# Mutating a nanobody against an HxlR-type helix-turn-helix protein

The target was an HTH hxlR-type domain-containing protein from Rhodocyclales.

Target sequence: MPLRPKPATQPPLPHDCPLEDVLSLLAGAWTVQILWFLRAGPRRFGDLRRDLARVSTKVLTNRLRVMQAHGLLVRQVLPSNPPQVEYSLTALSRELEPVLNSMEAVARRLKQHRPPRQEG

Starting nanobody, numbered sequentially along the chain: QVQLVESGGRLVQTGGSLRLSCAASGDTFGLAANGWFRQAPGKEREFVAAIVFSGGKTYYADSVAGRFTISRDNAKNTVALQMNSLKPEDTAIYYCAADYDEDALDYLEYWGQGTQVTVSS

Predicted starting complex, target first:
């Protein structure tokens, strides 16, 4: 059993850490997937539910409300009968696109370095 | 999960009236919208009427506007469809649907089993 060195210092997490807040928001169920689908343009509620396999309306509704409340989404009501509601990215959330692209590129490289299954 | 049960479907004569009812049970807290849809034999399911519970806004297909009225009972788990001046083309299985998000009117998730309405000439 290898001896593990003790970390030199490990400060407590800052109380109002903006990075932690953003990571917590992005870690919410479906958040990254919703952002990815909306890169291509506005999507209706039903389109998002269909795109996100087997998400329930309660889960999707809650996630969209949280994302809208944090300024990630714009909600727009289209004139139709019955009305249709579209969601699209805000200018702020579009600034996340280069971040998500970089994360995707790194994730692909990490997947290529994934160790093979250990053989007993 | 929420369960929806339609009732009131029967045979009526052309020009007659009929009231359908939709009762919700189970996980009813937070339901936000209800719709009525219908499907005639060999045809696709079509929108009939919808109500958004907050504010009471209603929507109707052009084919039923002025003849049908959707309403919510004071017992917040029940929605009705009053159908007047019925025509043979109104013959269909009528389905109640509901959702927890008023944004889902074009794609309601929860559905009842349907009730048959037949309008004889």

None of these binders was made or assayed, so all structures and binding effects are predictions.

## Candidate 1

Tyr107Gly/Leu108Lys/Glu109Gln changed the nanobody's CDR3. Tyr107 had rested on target Gly46, with a backbone hydrogen bond to Arg49. Glu109 had paired with target Arg49 and hydrogen-bonded to Thr57, while Leu108 had no stable contact.

The candidate ranked lower than the start and had no reliable pose. Removing an acid and adding a lysine may have suited this arginine-rich surface poorly.

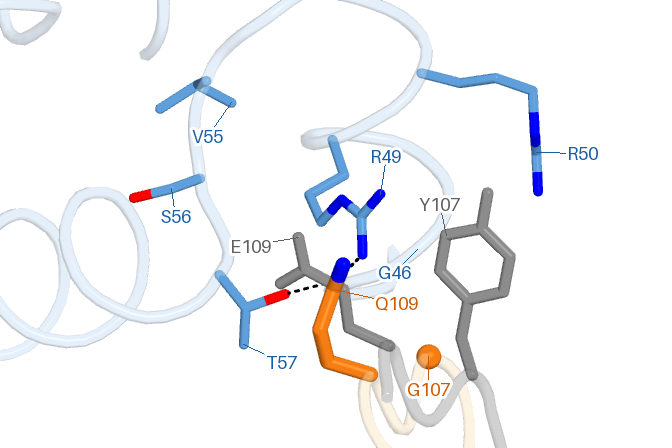
Glu109Gln and Tyr107Gly near target Gly46, Arg49 and Thr57, with old side chains gray, new ones orange and target residues blue. Here and below, any dashes link polar atoms that lie close in one sampled model; the description keeps to bonds found in a majority of the models.

## Candidate 2

Tyr100Phe/Leu105Met/Tyr107Trp replaced CDR3 residues lying against target Lys58, Pro82/Pro83 and Gly46, respectively.

These swaps were predicted to diminish binding. Their placement was uncertain, so contacts could not explain why such conservative changes mattered.

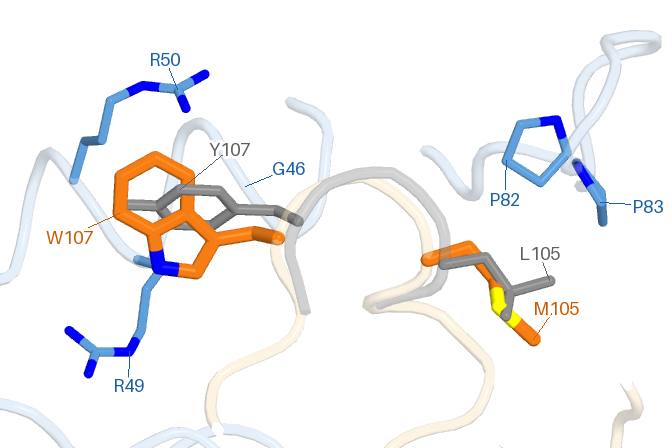
Tyr107Trp and Leu105Met beside target Gly46, Arg49, Pro82 and Pro83.

## Candidate 3

In Asp27Gly/Asp106Gly/Leu108Tyr, CDR1's Asp27 had formed a salt bridge with target Lys58, Asp106 had touched target Gln84, and Leu108 had no regular partner.

It ranked below the start, without a trustworthy pose. Lost negative charge or loops loosened by glycine could have been responsible.

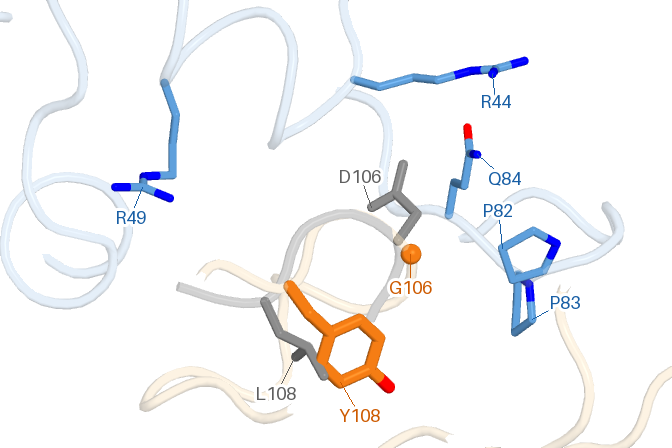
Asp106Gly and Leu108Tyr with target Arg44, Arg49 and Gln84.

## Candidate 4

Tyr59Gln/Asp106Glu altered the CDR2 tyrosine resting on target Pro83 and the aspartate beside target Gln84.

Diminished binding was predicted, and no clear pose emerged. Charge was conserved, so the missing ring or the longer acid seemed likelier causes.

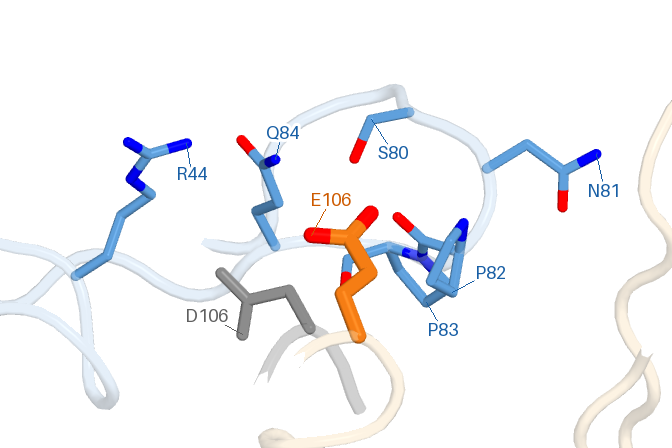
Asp106Glu, laid onto the earlier pose, near target Arg44 and Gln84.

## Candidate 5

Tyr59His/Leu105Arg/Tyr107Phe changed residues touching the target's Pro82/Pro83 loop (Tyr59 and Leu105) and its Gly46 (Tyr107).

This combination ranked lower and could not be placed confidently. Arginine plausibly made a poor substitute for leucine against prolines on a positively charged face.

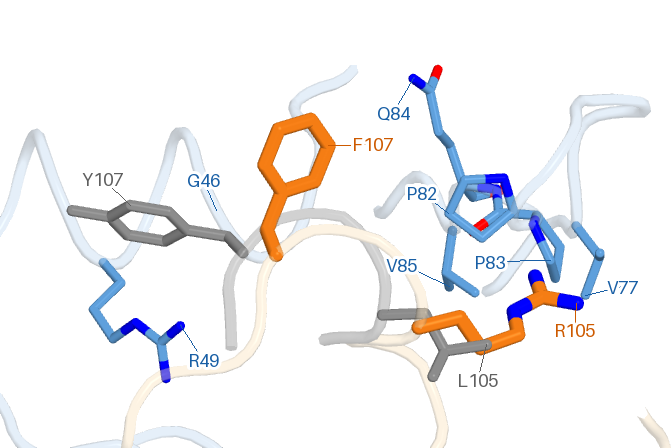
Tyr107Phe and Leu105Arg, laid onto the earlier pose, near target Gly46, Pro82 and Pro83.

## Candidate 6

Glu102Gln/Asp103Ser/Tyr107Asn replaced the Gly46-contacting tyrosine and the acids paired with target Arg75. Asp103 had also touched target Phe45 and Val85 and hydrogen-bonded to Tyr87.

The mutations were predicted to diminish binding, leaving the starting design as the running best. The pose was unresolved, but neutral side chains could not have kept the Arg75 salt bridges.

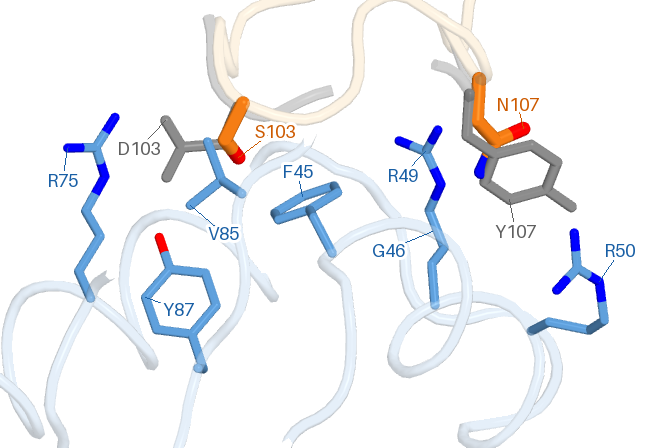
Asp103Ser and Tyr107Asn, laid onto the earlier pose, with target Gly46, Arg75 and Tyr87.

## Candidate 7

Ala32Glu/Tyr100His combined a CDR1 position lacking stable contacts with the tyrosine lying against target Lys58.

The pair ranked higher and became the running best. His100 now lay against target Thr57, while Glu32 had no consistent partner in this model. The smaller ring may have fitted the helix better, or the added acid may have complemented the target's charge.

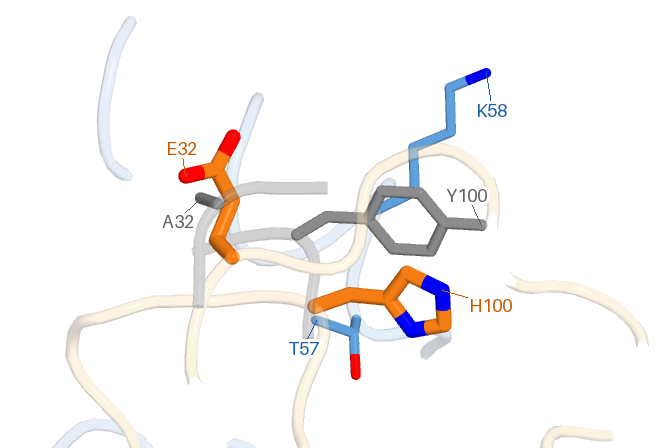
Tyr100His and Ala32Glu with target Thr57 and Lys58.

## Candidate 8

Val52Ile/Asp101Ser came next. Val52, in CDR2, had no lasting contact, whereas Asp101 had touched target Phe45 and Thr61 and hydrogen-bonded to the latter.

The ranking was essentially unchanged, and neither mutation was kept. Ser101 retained only the Phe45 contact and Ile52 gained none, suggesting that the charge and hydrogen bond at 101 were dispensable.

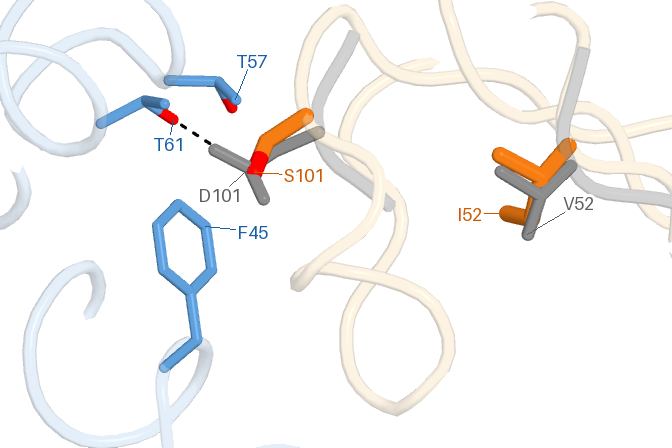
Asp101Ser and Val52Ile with target Phe45 and Thr61.

## Candidate 9

Asp103Asn/Asp106Lys/Tyr107Asn again changed CDR3. In the running best, Asp103 had engaged target Arg75, Tyr87, Phe45 and Val85. Asp106 had paired with target Arg44 beside Gln84, and Tyr107 still lay on Gly46.

This candidate ranked far lower, with no dependable pose. Neutralizing one acid and reversing another probably replaced attraction to the target's arginines with repulsion.

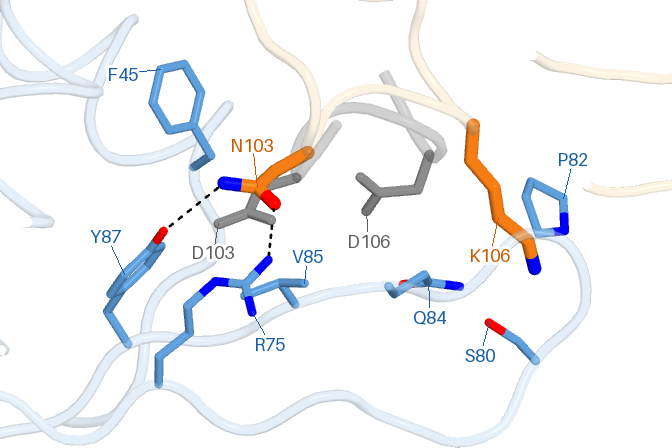
Asp103Asn and Asp106Lys near target Arg75, Gln84 and Tyr87.

## Candidate 10

Tyr59Ser/Leu105Phe shrank one residue and enlarged another, both of which had leaned on target Pro83.

Binding was predicted to diminish. The model offered no firm placement, though either size change might have spoiled the fit around the proline.

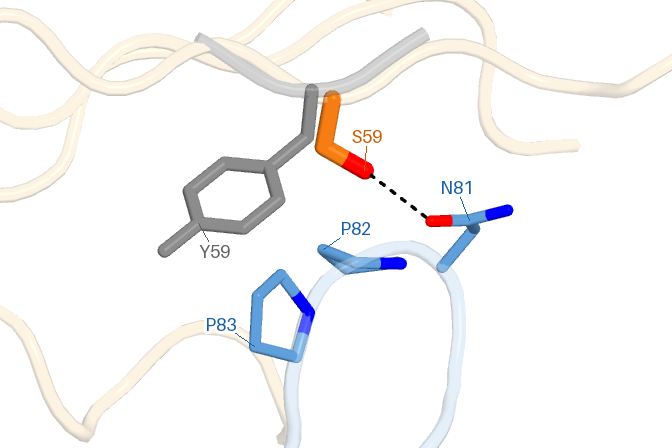
Tyr59Ser beside target Asn81, Pro82 and Pro83.

## Candidate 11

Val52Ile/Ala104Ser paired the noncontacting valine with a CDR3 alanine that had only grazed target Phe45 and Arg49.

It ranked below the running best, and its pose was uncertain. Because Val52Ile had been tolerated in candidate 8, suspicion fell on the serine, whose hydroxyl may have been awkward beside Phe45.

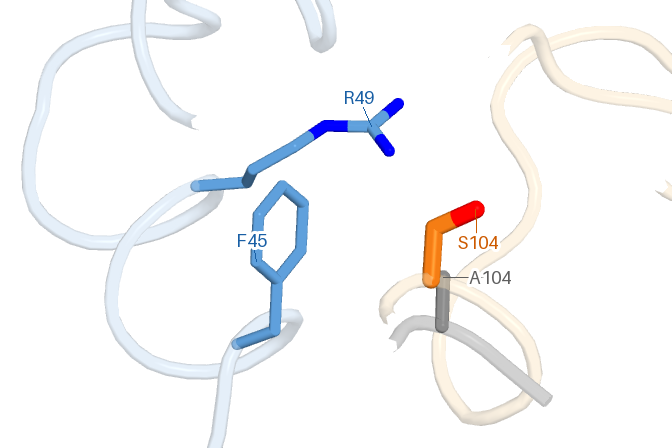
Ala104Ser near target Phe45 and Arg49.

## Candidate 12

Phe29Asp/Asp101Asn changed a CDR1 phenylalanine without stable target contacts and the aspartate next to target Phe45 and Thr61.

Together they were predicted to boost binding, and both were carried forward. Asn101 kept the Phe45 contact and the Thr61 hydrogen bond, while Asp29 showed no persistent contact here. Contacts did not explain the gain, though an acid may have been more useful in CDR1 than beside an aromatic ring.

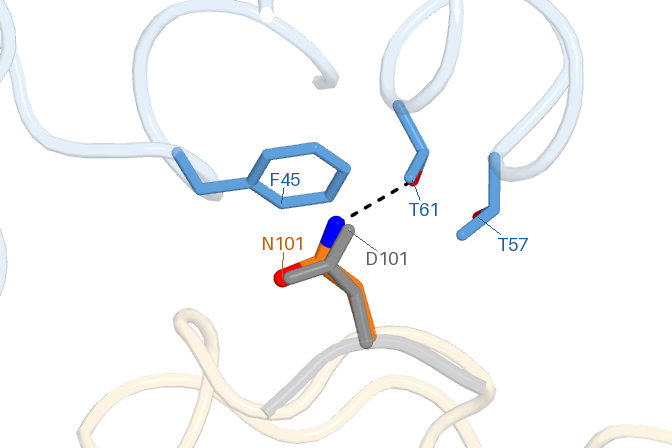
Asp101Asn with target Phe45, Thr57 and Thr61.

## Candidate 13

In Gly55Asp/Tyr107Asp/Leu108Ile, CDR2's Gly55 had no regular partner and Leu108 had just brushed target Arg49. Tyr107 had retained its Gly46 contact and backbone hydrogen bond to Arg49.

The trio ranked higher and became the running best. Asp107 preserved both interactions and added a salt bridge to target Arg50, while nanobody Leu105 picked up target Pro82. Asp55 and Ile108 added no contacts. The new charge pair was a plausible cause, since the earlier substitutions at 107 had all been uncharged, but no candidate isolated it.

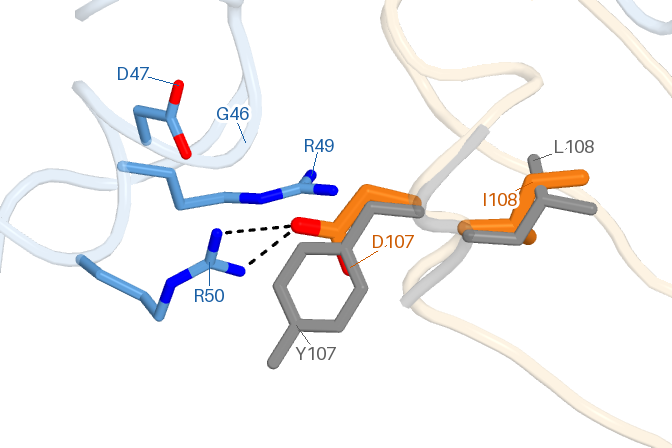
Tyr107Asp and Leu108Ile near target Gly46, Arg49 and Arg50.

## Candidate 14

Asn34Met/Phe53Leu/Tyr59Leu changed CDR1 and CDR2 residues without stable contacts, plus the tyrosine on target Pro83.

It ranked about level with the running best and was not kept. Leu59 still touched Pro83, suggesting that a nonpolar side chain could stand in for the ring, while Met34 and Leu53 found no partners. The nanobody lost its Tyr60 backbone bond to target Asn81, Glu102 salt bridge to Arg75 and Leu105 contact with Pro83, at no evident net cost.

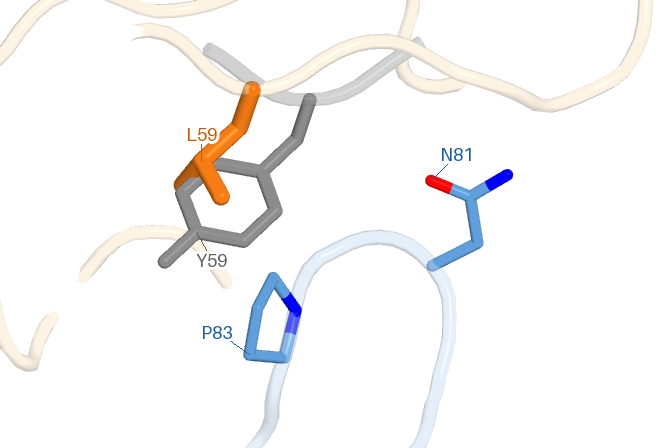
Tyr59Leu beside target Asn81 and Pro83.

## Candidate 15

Asp29Glu/Tyr59Arg/Asp99Ser altered all three CDRs. Asp29 had by now formed a backbone hydrogen bond with target Lys58, Tyr59 had lain on Pro83, and Asp99 had paired with Arg49.

The set was predicted to diminish binding. Glu29 and Arg59 kept their predecessors' contacts, but Ser99 lost its partner. Nanobody Asp107 traded its backbone bond to Arg49 for a salt bridge, and Ala104 settled against target Phe45. These adjustments apparently could not offset losing an acid and adding a positive charge.

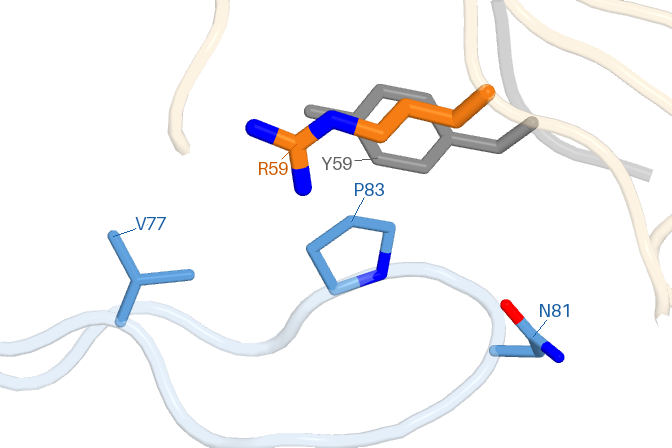
Tyr59Arg near target Val77, Asn81 and Pro83.

## The overall best design

Candidate 13, carrying Phe29Asp/Ala32Glu/Gly55Asp/Tyr100His/Asp101Asn/Tyr107Asp/Leu108Ile, ranked far higher than the start. Its interface was predicted with moderate confidence and included a salt bridge from nanobody Glu32 to target Arg65.

Final sequence: QVQLVESGGRLVQTGGSLRLSCAASGDTDGLEANGWFRQAPGKEREFVAAIVFSDGKTYYADSVAGRFTISRDNAKNTVALQMNSLKPEDTAIYYCAADHNEDALDDIEYWGQGTQVTVSS

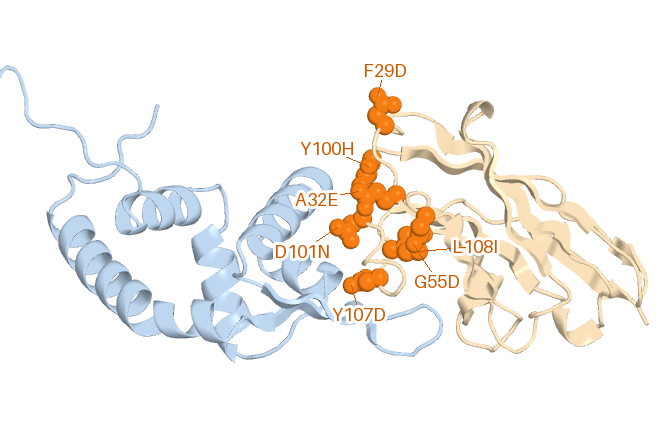
The final complex, with the target pale blue, the binder pale orange and side chains differing from the start as orange spheres.

## What this target wanted

The predictions favored acids facing the target's basic residues. Nanobody Asp27 paired with target Lys58, Glu32 with Arg65, Asp99 and Glu109 with Arg49, Glu102 and Asp103 with Arg75, Asp106 with Arg44, and Asp107 with Arg50.

Along the target's Thr57–Thr61 stretch, the models favored histidine at nanobody position 100 and a small polar residue at 101, which needed no charge. The target's Asn81–Pro83 loop suited nonpolar surfaces: framework Phe47, Leu105, and tyrosine or leucine at 59.

The predictions argued against adding lysine or arginine, stripping the acids at 99, 103, 106 or 109, and placing polar residues at 59 or 104. Because every candidate combined mutations, these single-position preferences remained inferences.